# Designing a minibinder for a HicB family antitoxin

A lone tryptophan marks one end of the site, which runs along an extended strand and onto neighboring helices. The target is a type II toxin-antitoxin system HicB family antitoxin from a Dehalococcoidia bacterium, possibly one domain of it.

Target sequence: MSEAIEAVVHFKVTVRSVEHEGYWTTKALETGIVTAGPTRDEAEARNGEAHILLVRRVKRLGLVALAEFMDAHRIDYEIGDPALANRSAEQLPLAA

Starting binder, 75 residues: NFEVEEVEQEVESEVESEAGGRRVRTVTYTRTFRLRNMSREEFAELIRFIRRRQRRLRRAERRFRRRHHHHFALQ

Modelled complex:
């Protein structure tokens, strides 16, 4: 298909960070991703980077696989886009 | 061969507490990704999947409500 479609995906991830002696650990509740770092900011930044890599890995399997992944992990997500609002056969929640 | 790019991360809520004498921070983020170069076919499959899932969830919710609703209500 020569037409390219663009969309925006919003999803929520909850990260719990715990202080130890001299380092921090994090855990994302929905995905189970765990990281560590010498500061809270670094540990949380590493957790964020891990989520980017995870999304990139899953999307290689396709958009439906990505949606299935988010459903399986009970990630609250919405797909938002002016194009969706203009072209949907039925209204999807636009609070994307 | 669509692309994924993170364009935004926003803190929705933040709670600090203690657990077992250790500081704990719990943050909920909304992470926003832009998907580019989707084919129309890929997008249509996603929309069909979402609609089918919504119908399944609504049926399950209706069964749950009937189970917890007193049922001899007329009107």
């Amino acid at each position: 298909m020569s037409e390219a479609i663009e969309a925006v995906v919003h999803f929520k991830v909850t990260v719990r960070s715990v202080e130890h002696e001299g380092y921090w650990t994090t855990k994302a509740l929905e995905t189970g991703i765990v990281t560590a770092g010498p500061t809270r900011d670094e540990a949380e930044a590493r957790n964020g980077e891990a989520h980017i890599l995870l999304v990139r890995r899953v999307k290689r399997l396709g958009l439906v696989a990505l949606a299935e992944f988010m459903d399986a992990h009970r990630i609250d997500y919405e797909i938002g886009d002016p194009a969706l609002a203009n072209r949907s056969a039925e209204q999807l929640p636009l609070a994307a | 061969n669509f692309e994924v790019e993170e364009v935004e991360q926003e803190v929705e809520s933040e709670v600090e507490s203690e657990a077992g004498g250790r500081r704990v921070r719990t943050v909920t983020y909304t992470r926003t990704f832009r998907l580019r170069n989707m084919s129309r076919e890929e997008f249509a499959e996603l929309i069909r999947f979402i609609r089918r899932r919504q119908r399944r969830l609504r049926r399950a919710e209706r069964r749950f409500r009937r189970r917890h609703h007193h049922h001899f209500a007329l009107q």

All structures and changes in binding described here come from computation, and none has been checked by measurement. Each candidate makes substitutions in the running best binder, initially the starting one, and is compared with it. Substitutions carry forward only when a candidate becomes the running best.

## 1. What do Thr26 to Ile and Glu41 to Arg do?

The pair is predicted to be neutral. Ile26 rests against target Arg16, which threonine only grazes, to no evident benefit. Position 41 makes no lasting contact with either side chain.

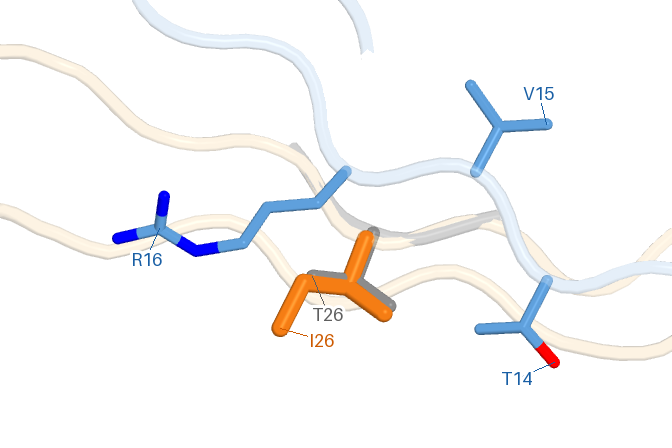
Thr26 to Ile near target Thr14, Val15 and Arg16, with the old side chain gray, the new one orange and the target blue. Each close-up shows one of several predicted models, with close polar atoms joined by dashes; the text follows the consensus of the predictions, so the two can differ.

## 2. What about Val24 to His, Arg25 to Phe and Gln54 to Arg?

Predicted binding stays about level. His24 shifts from target Arg16 to Val18, and Arg54 stays clear. Phe25 gives up a salt bridge to target Glu44, but meets Trp24 and removes a positive charge beside Arg40, so gains and losses may cancel.

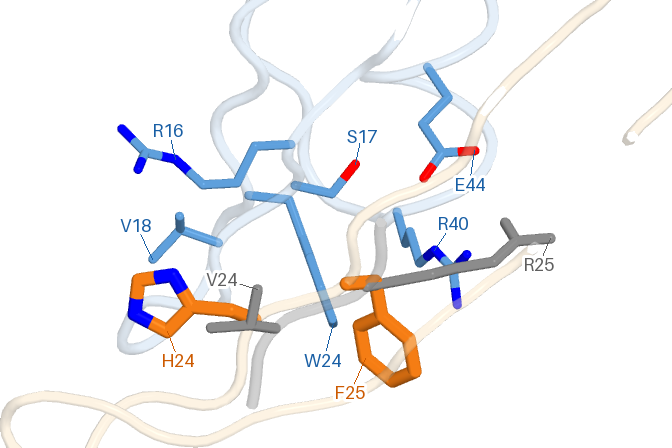
Arg25 to Phe and Val24 to His near target Arg16, Val18, Trp24, Arg40 and Glu44.

## 3. How do Glu3 to Lys, Glu6 to Arg and Arg23 to Tyr fare?

They are predicted to diminish binding. No reliable complex emerges, leaving the cause uncertain. Tyrosine cannot keep Arg23's salt bridge to target Glu19, and the other substitutions put positive charge on a stretch that faces target Lys59.

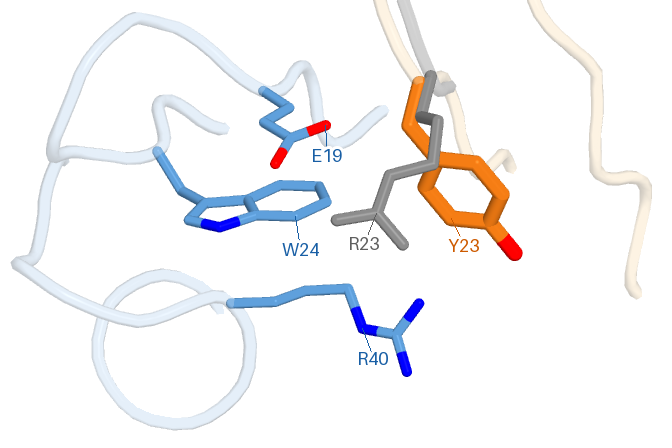
Arg23 to Tyr near target Glu19, Trp24 and Arg40.

## 4. What follows from Phe33 to Ile and Met38 to Ile?

A large boost in binding is predicted, making this the running best. Both lie on the binder's second strand, which pairs with the target's through backbone hydrogen bonds. Ile33 trades target Ile52 and Val55 for Val9 while keeping Phe11, and Ile38 holds Ile5 and Leu63. Isoleucine's branched shape favors strands and may steady the pairing.

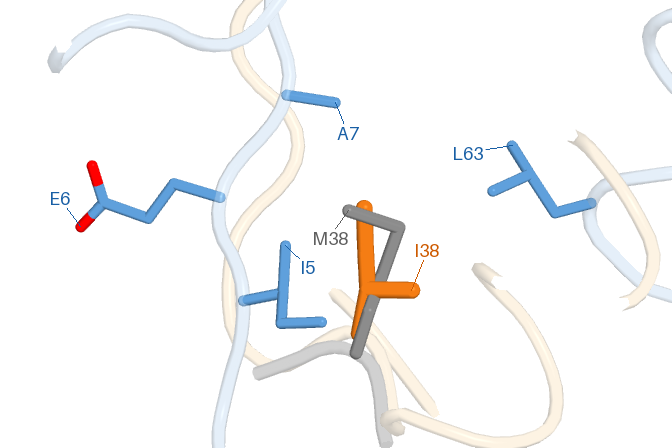
Met38 to Ile near target Ile5, Glu6, Ala7 and Leu63.

## 5. What happens with Val27 to Ser, Arg31 to Ile and Ile38 to Tyr?

The set is predicted to be strongly deleterious. The complex cannot be modelled with confidence. All three positions pair with the target's strand; serine may loosen that pairing, and tyrosine may crowd target Ile5 and Leu63.

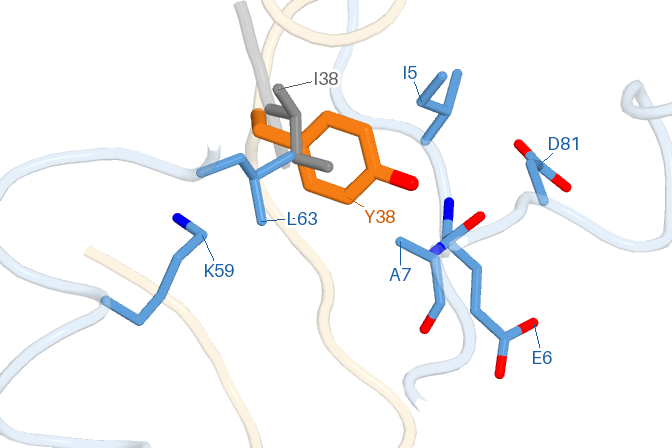
Ile38 to Tyr near target Ile5, Ala7 and Leu63.

## 6. What do Thr28 to Gln, Ile33 to Val and Phe43 to Met change?

Their predicted effect is neutral. Val33 keeps target Val9 and Phe11, and Met43 keeps Ile5, suggesting some latitude among hydrophobic side chains. Gln28 exchanges a hydrogen bond to target Thr14 for contact with Lys12.

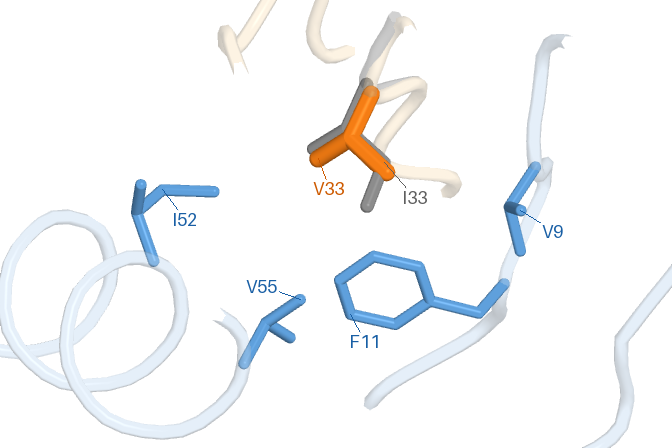
Ile33 to Val near target Val9, Phe11, Ile52 and Val55.

## 7. What about Ile38 to Met and Arg53 to Ala?

Together they are predicted to diminish binding. Met38 slips from target Ile5 and Leu63 toward Ala7. On the binder's helix, Ala53 loses the salt bridge to target Asp71 and the contact with Tyr77. Either change could be responsible.

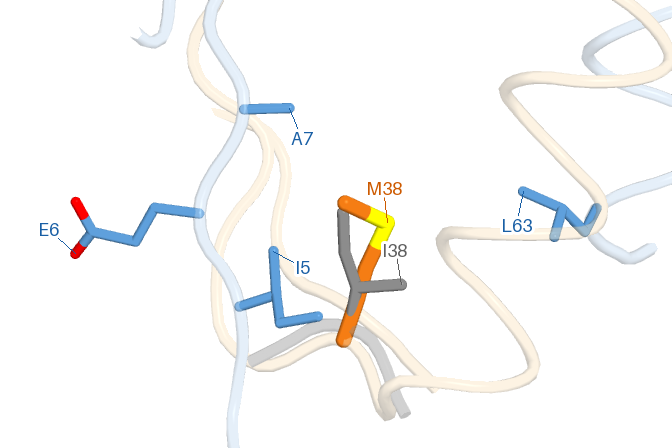
Ile38 to Met near target Ile5, Ala7 and Leu63.

## 8. How do Arg22 to Gln, Thr28 to Ser and Arg34 to Lys fare?

This candidate is predicted to be deleterious. Gln22 loses a hydrogen bond to target His20, and Ser28 loses one to Thr14. Lys34 adds a salt bridge to target Glu6, apparently too little to compensate.

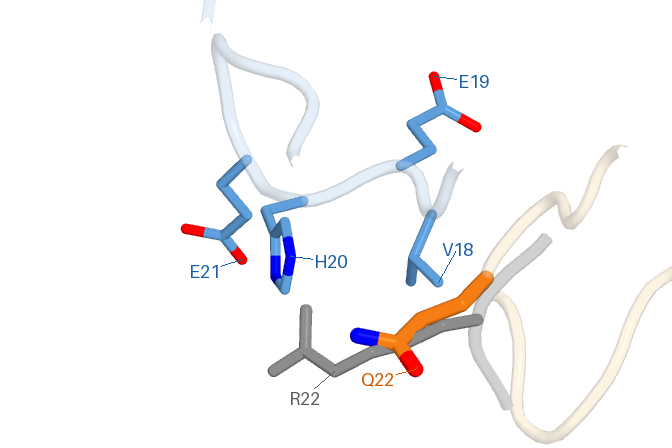
Arg22 to Gln near target Val18, Glu19 and His20.

## 9. What follows from Val24 to Leu, Arg36 to Glu and Ile50 to Pro?

Binding is predicted to diminish. Glu36 replaces a salt bridge to target Glu6 with like charges side by side, and proline at 50 may disturb the binder's helix. Leu24 moves from target Arg16 to Val18, as histidine does in the neutral second candidate.

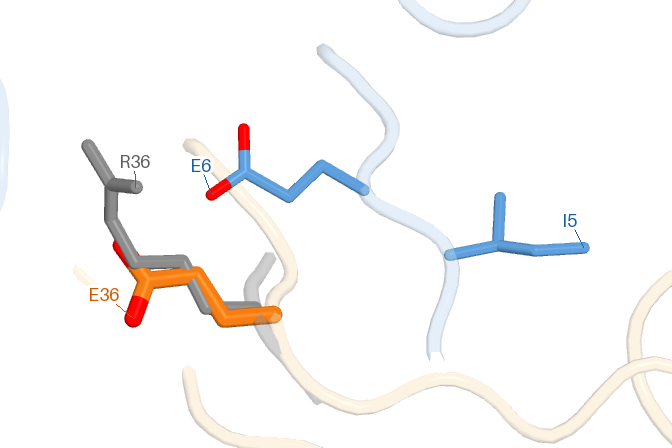
Arg36 to Glu near target Ile5 and Glu6.

## 10. What do Arg31 to Gln, Phe49 to Tyr and His71 to Phe do?

The trio is predicted to be beneficial and becomes the running best. Tyr49 keeps the ring against target Val64, Ala67 and Glu68 and adds a hydrogen bond to Asp71. Gln31 retains target Phe11 and reaches Ile52, while Phe71 stays off the interface. Either new contact may help.

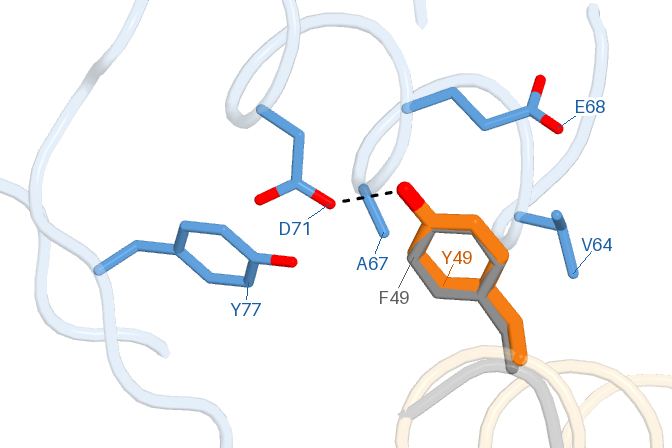
Phe49 to Tyr near target Val64, Ala67, Glu68 and Asp71.

## 11. What happens with Tyr29 to Phe, Ile50 to Val and Arg63 to Phe?

The combination is predicted to be deleterious. Phe29 moves its ring from target Val13 toward Val15 and Glu44, and Val50 leaves Ile79. Phe63 meets target Gly80 and Asp81, but the binder's Thr28 loses its hydrogen bond to target Thr14.

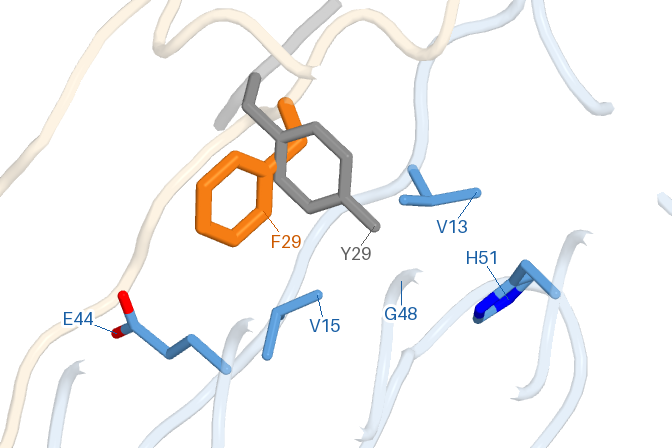
Tyr29 to Phe near target Val13, Val15 and Glu44.

## 12. What about Thr26 to Ile, Leu35 to Phe and Phe43 to Leu?

Predicted binding diminishes sharply. Phe35 reaches past target Val9 to Val55 and Lys59, while the binder's Phe2 loses Lys59, suggesting that the new ring displaces it. Leu43 keeps target Ile5, and Ile26 again touches Arg16.

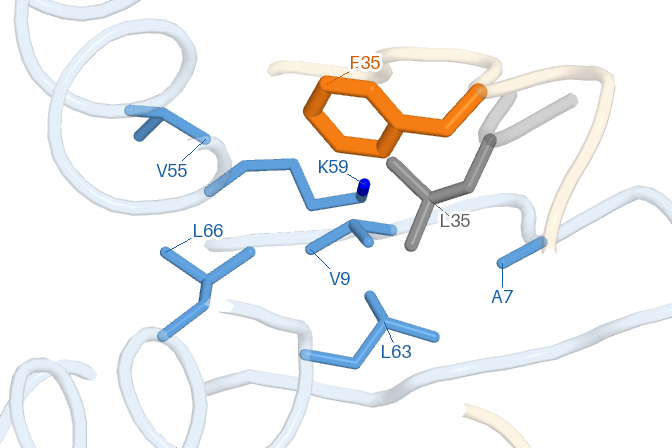
Leu35 to Phe near target Val9, Val55 and Lys59.

## 13. How do Glu6 to Ile, Ile38 to Ala and Phe43 to Tyr fare?

They are predicted to be highly deleterious. Ala38 no longer reaches target Leu63, probably leaving a hydrophobic gap. Ile6 still touches target Ile52 and Tyr43 adds Ala7, but the binder's Val4 loses its backbone hydrogen bond to target Arg56.

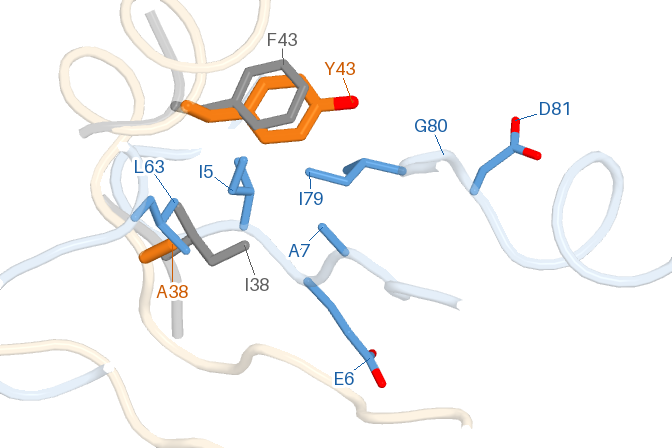
Ile38 to Ala and Phe43 to Tyr near target Ile5, Ala7 and Leu63.

## 14. What do Val4 to Trp, Glu6 to Lys and Asn37 to Glu change?

A steep fall in binding is predicted. Trp4 loses target Lys59 and the hydrogen bond to Arg56, and Lys6 leaves Ile52. Bulk and positive charge may both fit poorly against this basic helix. Glu37 keeps its backbone pairing with target Ile5.

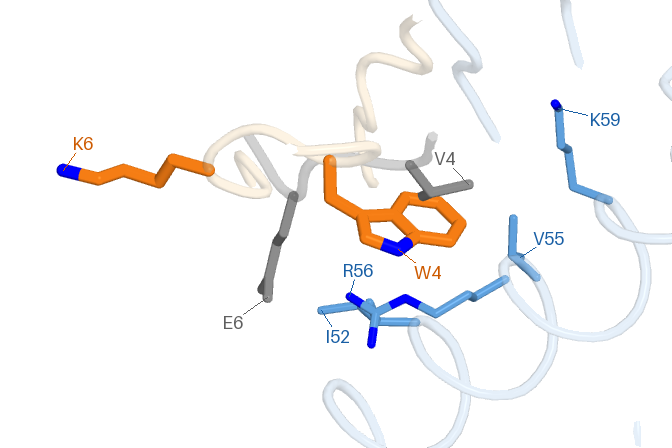
Val4 to Trp and Glu6 to Lys near target Ile52, Val55, Arg56 and Lys59.

## 15. What follows from Gln31 to Arg, Ile33 to Phe and Arg53 to His?

These are predicted to diminish binding. Arg31 returns to target Gly48, and Phe33 leaves Val9 for Ile52 and Val55. His53 loses the salt bridge to target Asp71 and the hydrogen bond to Tyr77, probably because it is shorter and mostly uncharged.

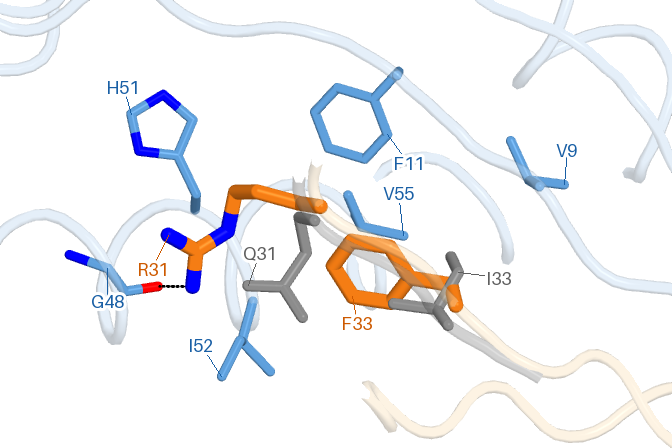
Ile33 to Phe and Gln31 to Arg near target Val9, Phe11, Gly48 and Ile52.

## 16. What happens with Phe2 to Val, Ile50 to Val and Arg63 to Phe?

The set is predicted to boost binding and becomes the running best. Val2 keeps target Lys59 and Leu63, and the binder's Leu35 now reaches that leucine too. Val50 touches target Ile79, while Phe63 makes no lasting contact. Those last two substitutions also appear in candidate 11, suggesting that Val2 helps here, Phe29 hurts there, or both.

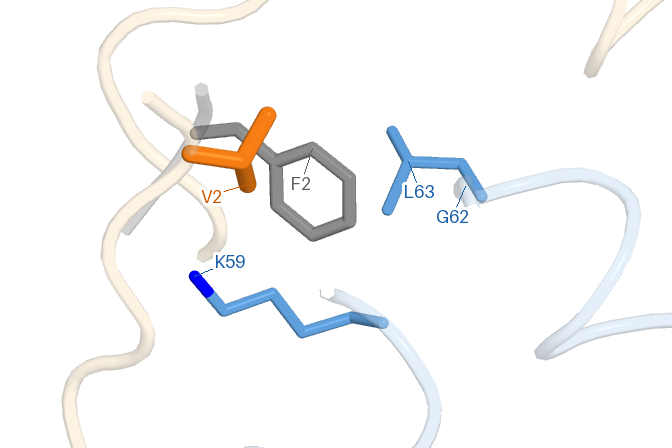
Phe2 to Val near target Lys59, Gly62 and Leu63.

## 17. What do Leu35 to Met, Arg36 to Gln and Arg53 to Phe do?

Their predicted effect is strongly deleterious. Gln36 and Phe53 give up the salt bridges to target Glu6 and Asp71, respectively. Met35 extends to target Lys59 and Leu66 while the binder's Val2 loses target Leu63, another hint of crowding at position 35.

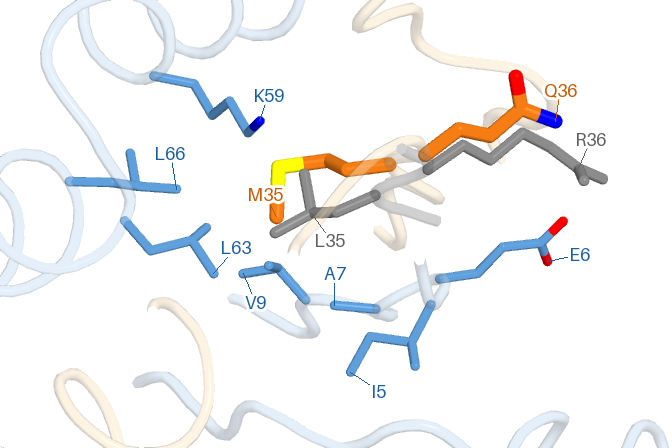
Leu35 to Met and Arg36 to Gln near target Glu6, Val9, Lys59 and Leu63.

## 18. What about Val2 to Ala, Glu12 to Pro and Ile38 to Met?

This candidate is predicted to diminish binding greatly. Ala2 releases target Lys59 and Leu63, and Pro12 leaves Lys12 and may distort the binder's first strand. Met38 keeps isoleucine's partners, so the contacts reveal no cost there.

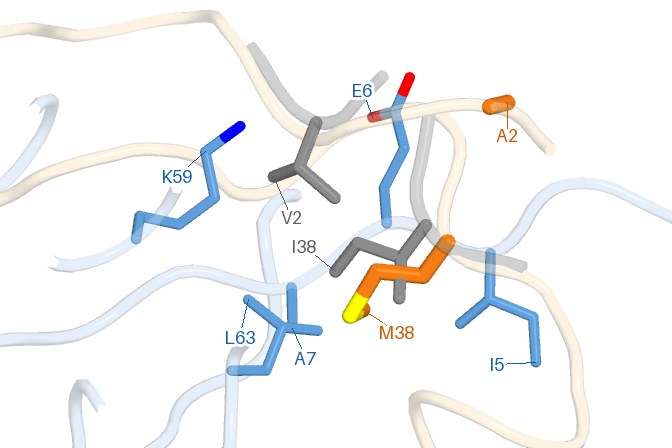
Ile38 to Met and Val2 to Ala near target Ile5, Lys59 and Leu63.

## What does this target want from a binder?

The overall best is candidate 16, which accumulates the substitutions of candidates 4, 10 and 16 and is predicted to bind far better than the start.

Final binder: NVEVEEVEQEVESEVESEAGGRRVRTVTYTQTIRLRNISREEFAELIRYVRRRQRRLRRAERFFRRRHHHFFALQ

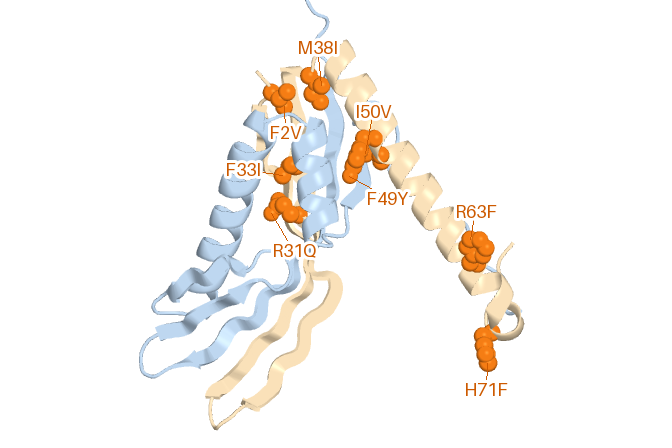
The final complex, with the target pale blue, the binder pale orange and side chains that differ from the start as orange spheres.

The predictions favor a binder strand, positions 23 to 38, paired with the target's backbone from Glu19 to Ile5. They favor moderately sized, branched hydrophobic side chains: Ile or Val at 33 against target Val9 and Phe11, Leu35 and Ile38 against Leu63, and Val2 and Val4 against Lys59.

Among polar contacts, they favor Arg36 for target Glu6, Arg53 and Tyr49 for Asp71, Arg23 for Glu19, and Gln31 beside Phe11 and Ile52.

They disfavor extra bulk at binder positions 4, 35 and 38, alanine at 2 or 38, positive charge at 6, loss of arginine at 36 or 53, and proline within a strand or helix. Because the substitutions come in groups, each preference remains an inference.